Scientist: The target is an RNA polymerase sigma-70 region 4 domain-containing protein from Microbacteriaceae: MTGIGRTMTGVADALRDVVDAYKKARRQRDEMIVAAVPVLGQHGVAEASGLSRRRVRQLLAEAEAADRQGDPQ

The starting nanobody, numbered sequentially, is: QVQLQESGGGLVQAGGSLRLSCAASGSTFNINNAGWYRQAPGKEREFVAAITRRGYAVYRDSVKGRFTISRDNAKNTVYLQMNSLKPEDTAVYYCAANTDYSSPGFSYWGQGTQVTVSS

Colleague: All structures and binding changes here are computed, not measured in the lab.

Scientist: Does the nanobody mutation Thr52Leu reduce binding?

Colleague: Yes, predicted binding falls sharply. Thr52, in CDR2, rests against Val34 and Ala35 on a target helix. With leucine, no reliable binding pose emerges, perhaps because the larger side chain doesn't fit. The starting design remains the current lead.

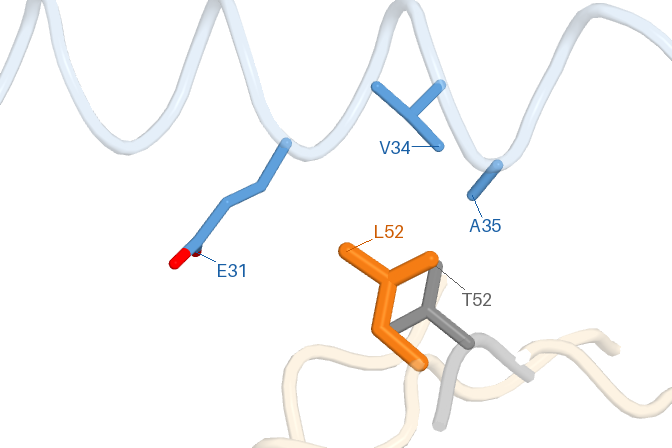
Thr52Leu beside target Glu31, Val34 and Ala35, with the old side chain gray, the new one orange and target residues blue. Each close-up shows one of several predicted models, with close polar atoms joined by dashes; a bond that most other predictions lack is treated as absent in the text.

Scientist: Is Asn30Tyr + Arg54Asn + Tyr56Trp expected to increase affinity?

Colleague: No; a large decrease is expected, so the lead stands. Originally, CDR1's Asn30 hydrogen-bonds to target Asp71, while in CDR2 Arg54 forms a salt bridge with target Asp67 and Tyr56 lies against target Glu31 and Met32. The candidate cannot be placed reliably. Lost charge or added bulk could be responsible.

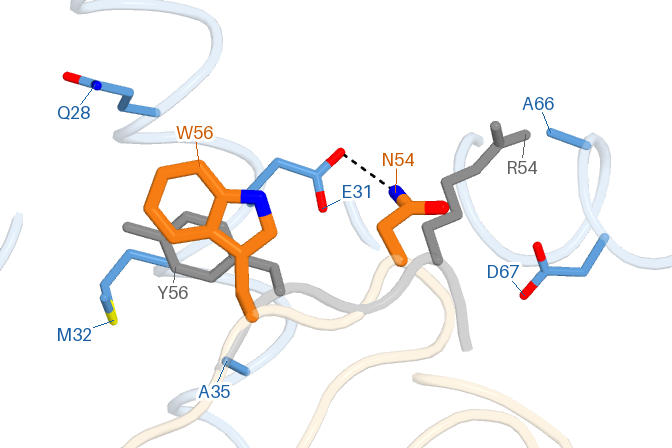
Tyr56Trp + Arg54Asn, with target Glu31, Met32 and Asp67.

Scientist: Might Asn33Glu + Tyr56Leu + Ser102Asp bind more poorly?

Colleague: Yes, far poorer binding is expected, and it is dropped. In the lead, CDR1's Asn33 hydrogen-bonds to the target's Val34 backbone and touches its Pro38, while the backbone of CDR3's Ser102 bonds to target Gln42. The candidate adds two negative charges and removes the ring at 56, but its pose is too uncertain to show what matters.

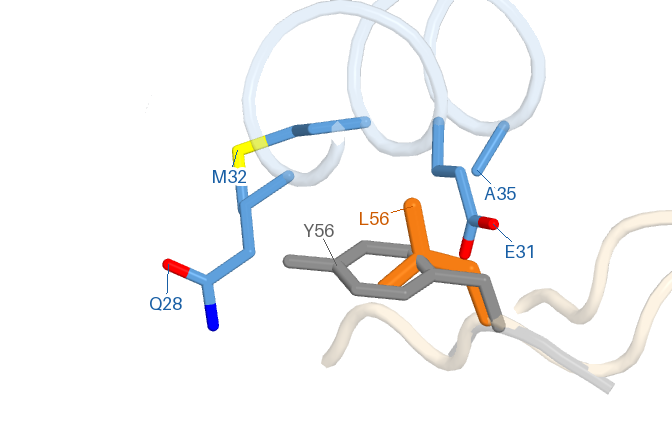
Tyr56Leu laid onto the earlier pose, near target Glu31 and Met32.

Scientist: Does Arg54Leu + Asn98Asp + Gly105Ser reduce binding?

Colleague: Yes, greatly in the prediction, so nothing carries forward. In the lead's CDR3, Asn98 grazes target Pro38 and Gly105 shares a backbone hydrogen bond with it. No dependable pose results, though leucine cannot keep Arg54's salt bridge, which may contribute.

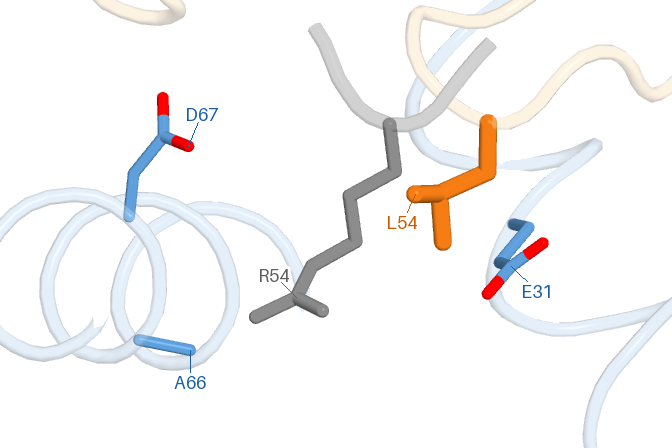
Arg54Leu near target Glu31, Ala66 and Asp67.

Scientist: Is Asn32Arg expected to increase affinity?

Colleague: Yes, a large increase is expected, making this the current lead. Asn32, in CDR1, hardly reaches target Glu64 and Asp67. Arginine lies against both and forms salt bridges with target Glu64 and Asp71, so its length and positive charge seem to suit this acidic patch. Elsewhere, binder Phe29 meets target Pro72, and binder Val58 leaves target Met32.

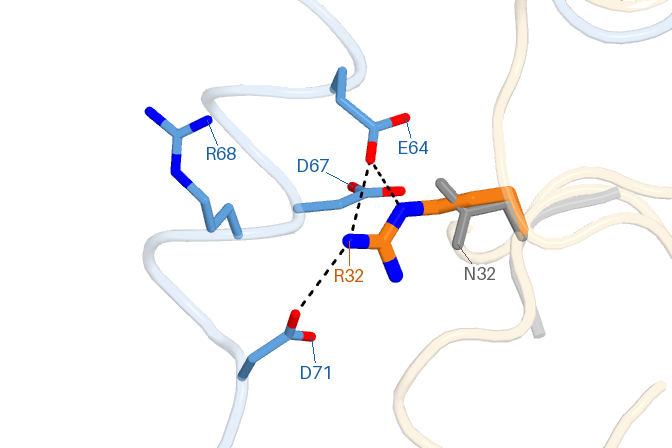
Asn32Arg with target Glu64, Asp67, Arg68 and Asp71.

Scientist: Might Phe29His bind more poorly?

Colleague: No; predicted binding is similar, and the lead keeps phenylalanine. Either ring at this CDR1 position rests on target Pro72.

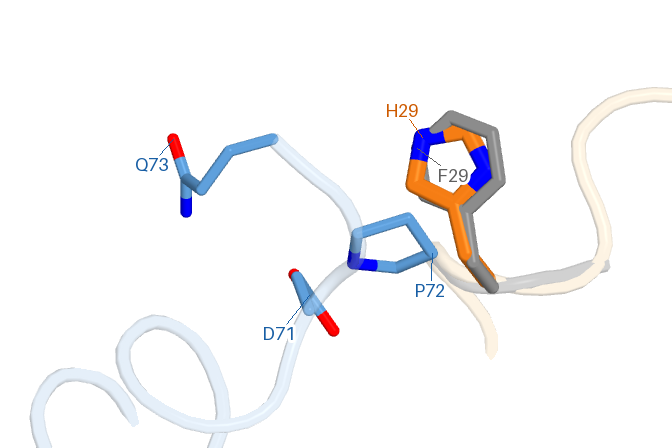
Phe29His beside target Asp71, Pro72 and Gln73.

Scientist: Does Arg32Asn + Arg54Met + Phe106Arg reduce binding?

Colleague: Yes, modelled binding drops steeply, so the lead stays. The pose changes, position 32 loses its salt bridges, and CDR3's position 106 lets go of target Pro38. Met54 meets target Glu64, whereas Arg54 only skims the target in this lead. Undoing Arg32 probably explains part of the loss.

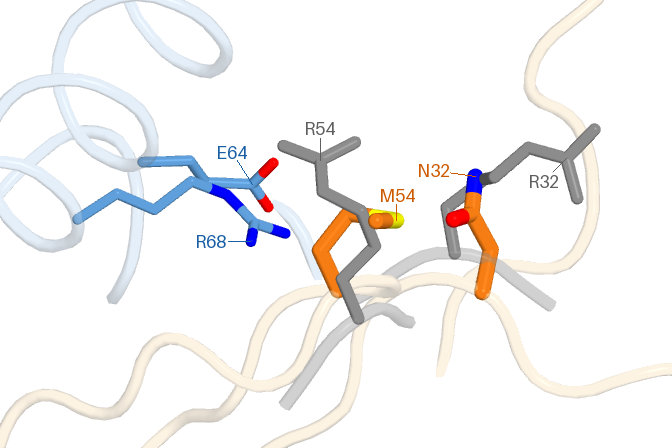
Arg32Asn + Arg54Met near target Glu64 and Arg68, with the old binder laid onto the new pose.

Scientist: Is Arg32Asn + Asn33Met + Ser103Leu expected to increase affinity?

Colleague: No; a large decrease is expected, and it is set aside. Asn32 offers target Glu64 a hydrogen bond in place of the salt bridges. Met33 touches target Ala35 and Pro38 but loses the backbone bond, while CDR3's position 103 remains marginal. Binder Asp100 also sits near target Glu64, so charge matching plausibly suffers twice.

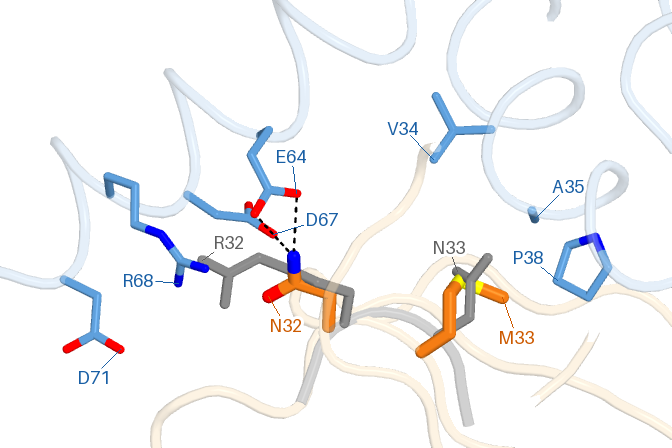
Arg32Asn + Asn33Met, with target Val34, Pro38, Glu64 and Asp71.

Scientist: Might Phe29Ser bind more poorly?

Colleague: No; binding is predicted to hold, and the lead is unchanged. Serine gives up the contact with target Pro72, which suggests that contact is worth little.

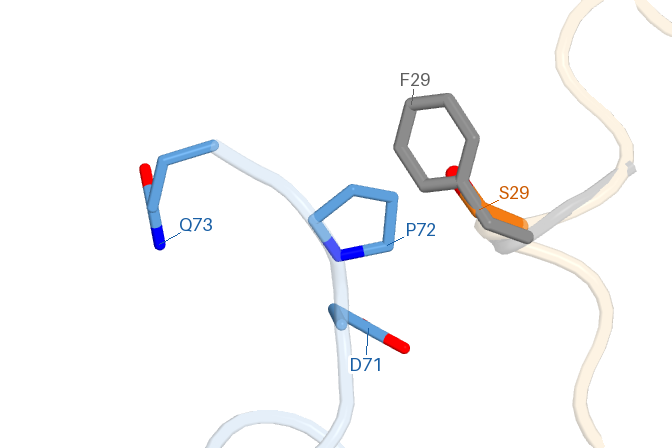
Phe29Ser beside target Asp71, Pro72 and Gln73.

Scientist: Does Arg53Tyr + Asn98Trp + Gly105Val reduce binding?

Colleague: Yes, the predicted loss is large, and none is kept. In CDR2, Tyr53 touches target Asp67 as arginine does. Trp98 settles against target Pro38, but Val105 loses the backbone bond there. Binder Arg32 also trades its Glu64 salt bridge on the target for contact with target Arg68, a possible indirect cost.

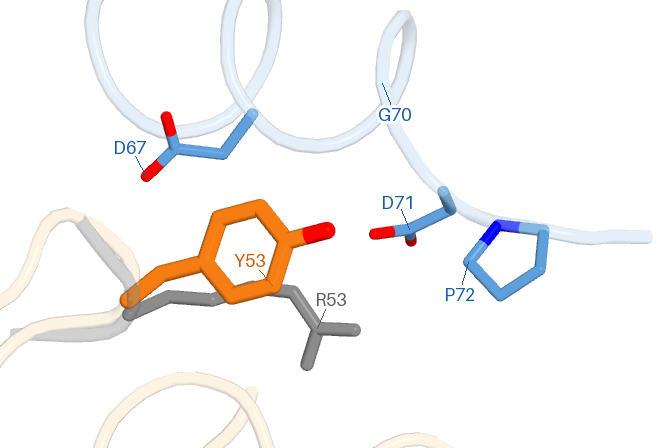
Arg53Tyr near target Asp67, Gly70 and Asp71.

Scientist: Is Phe29Ser + Ser102Phe + Pro104Asp expected to increase affinity?

Colleague: Yes, an increase is expected, and this becomes the current lead. Phe102 keeps the backbone bond to target Gln42 and adds a ring against Leu60, Ala61 and Glu64 on a target helix. Where Pro104 only brushes the surface, Asp104 contacts target Gly41 and hydrogen-bonds to the Gln42 backbone. Binder Tyr101 gains a backbone bond to target Glu64, and Ser29 here touches target Pro72. Since Phe29Ser alone is neutral, the CDR3 pair probably supplies the gain.

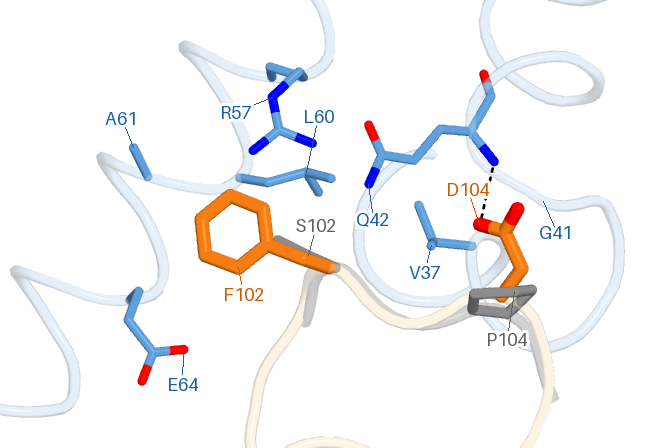
Ser102Phe + Pro104Asp, with target Gly41, Gln42, Leu60, Ala61 and Glu64.

Scientist: Might Arg32Lys + Arg54Gly + Phe102Thr bind more poorly?

Colleague: Yes, poorer binding is expected, so the lead holds. Lys32 pairs with target Asp67 instead of Glu64 and Asp71. Gly54 loses the salt bridge that this lead makes to target Asp67, and binder Arg53 loses contact there too. Thr102 keeps its backbone bond but packs against only target Leu60. Each side chain is smaller, so lost reach may be the cause.

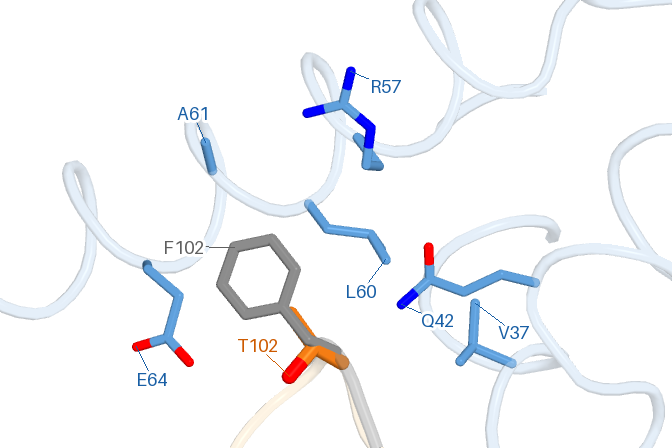
Phe102Thr with target Gln42, Leu60, Ala61 and Glu64.

Scientist: Does Val58Phe + Ser103Tyr + Asp104Ser reduce binding?

Colleague: Yes, computed binding is much weaker, and it is discarded. In CDR2, Phe58 extends valine's contact with target Ala35 to Met32, Ala36 and Val39, while Tyr103 stays peripheral. However, Ser104 loses the bond to target Gln42, and both Tyr101's backbone bond and Phe102's contact with target Glu64 disappear. Broader packing in CDR2 apparently doesn't make up for a loosened CDR3.

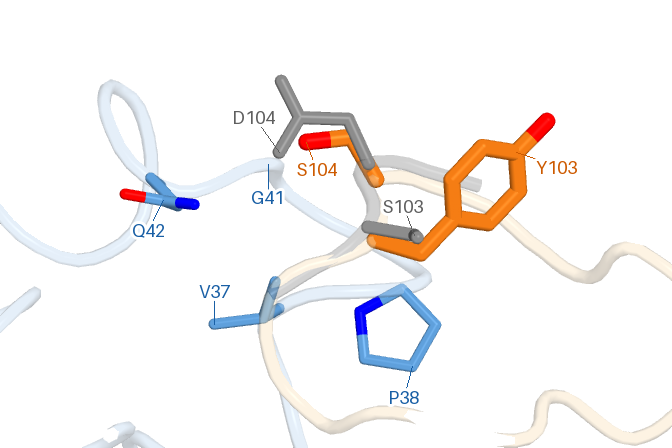
Asp104Ser + Ser103Tyr near target Val37, Pro38, Gly41 and Gln42.

Scientist: Is Ser29Arg expected to increase affinity?

Colleague: No; little change is expected, so serine stays. Arginine swaps contact with target Pro72 for a hydrogen bond to the neighbouring Gln73 backbone. The target's tail again seems to matter little.

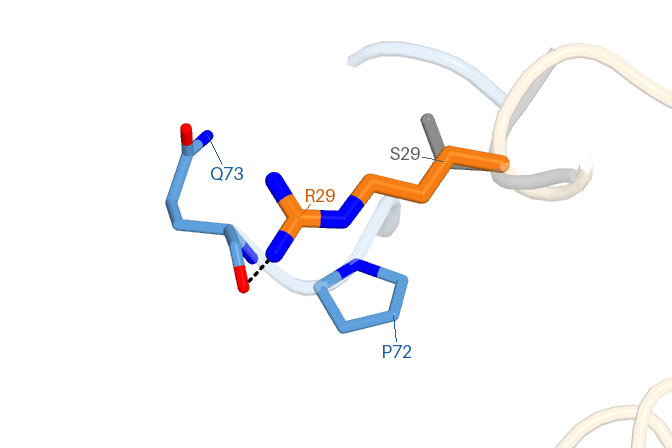
Ser29Arg beside target Pro72 and Gln73.

Scientist: Might Arg32Asp + Tyr101Asn + Asp104His bind more poorly?

Colleague: Yes, much poorer binding is expected, leaving the lead in place. Asp32 puts a negative charge beside target Asp67. Tyr101 spans target Val34, Ala63, Glu64 and Asp67, hydrogen-bonding to the last two, whereas asparagine retains only Val34. His104 bonds to the backbone of target Val39 instead of Gln42. Repulsion and the missing ring are likely causes, though neither is isolated.

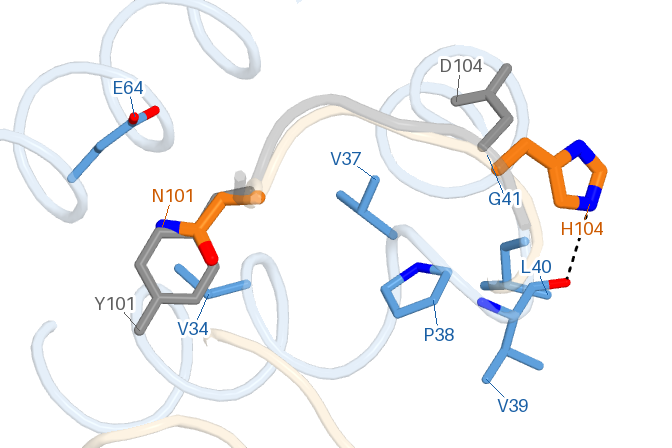
Tyr101Asn + Asp104His, with target Val34, Val39, Gly41 and Glu64.

Scientist: Does Gly105Phe reduce binding?

Colleague: No, predicted binding holds, and the lead keeps glycine. Phenylalanine loses the backbone bond to target Pro38 and only skims the stretch from there to Gly41. That bond looks dispensable here, which cautions against blaming position 105 for the earlier combined losses.

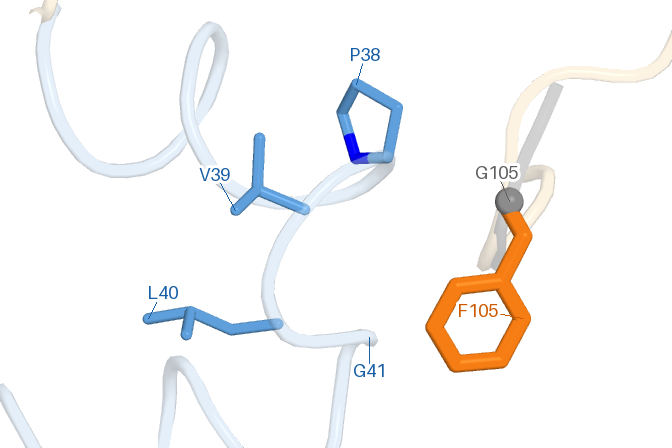
Gly105Phe near target Pro38, Val39, Leu40 and Gly41.

Scientist: Is Tyr56Phe + Val58Ile + Asp100Ser expected to increase affinity?

Colleague: Yes, an increase is expected, and all three carry forward. Phe56 keeps tyrosine's contacts with target Glu31 and Met32, and Ile58 reaches target Ala36 as well as Ala35. CDR3's position 100 hardly touches target Glu64 either way, but removing its negative charge may ease repulsion. Binder Phe102 gains target Arg57, while binder Gly105 loses its backbone bond. No single mutation can take the credit.

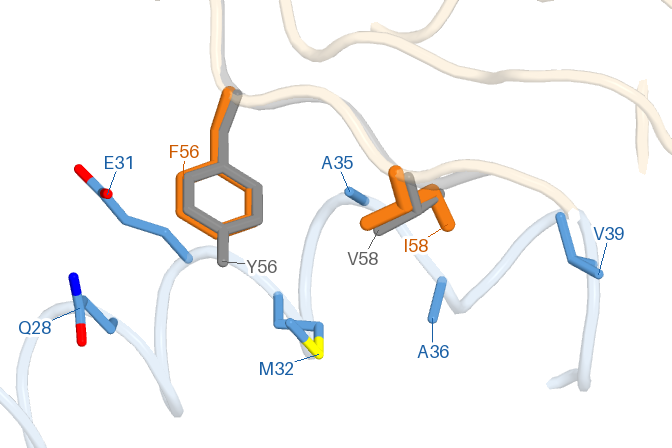
Tyr56Phe + Val58Ile, with target Glu31, Met32, Ala35 and Ala36.

Scientist: Which design is best overall?

Colleague: That candidate, carrying Phe29Ser + Asn32Arg + Tyr56Phe + Val58Ile + Asp100Ser + Ser102Phe + Pro104Asp. Its interface is confidently modelled, and it is predicted to bind far better than the start: QVQLQESGGGLVQAGGSLRLSCAASGSTSNIRNAGWYRQAPGKEREFVAAITRRGFAIYRDSVKGRFTISRDNAKNTVYLQMNSLKPEDTAVYYCAANTSYFSDGFSYWGQGTQVTVSS

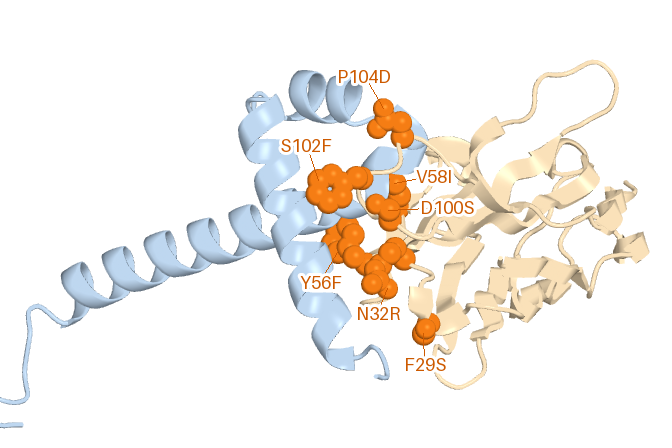
The final complex, with the target pale blue, the binder pale orange and side chains that differ from the start as orange spheres.

Scientist: What does this target want from a binder?

Colleague: The predictions most clearly favor arginine at binder position 32, facing the target's acidic patch around Glu64. In CDR3, they favor aromatic rings at 101 and 102 against the helix bearing target Leu60 and Glu64, aspartate at 104 bonding to the target's Gln42 backbone, and perhaps an uncharged residue at 100.

Along the target helix from Glu31 to Val39, the favored design has compact, polar Asn33 and Thr52, with hydrophobic Phe56, Ile58, Phe106 and framework Phe47. Binder position 29 tolerates varied side chains, and 105 accepts phenylalanine.

The predictions argue against leucine at binder position 52 and against giving up Arg32. Shrinking 101 or 102, or replacing Arg54 or Asp104, also looks unfavorable, though that evidence comes only from combined mutations.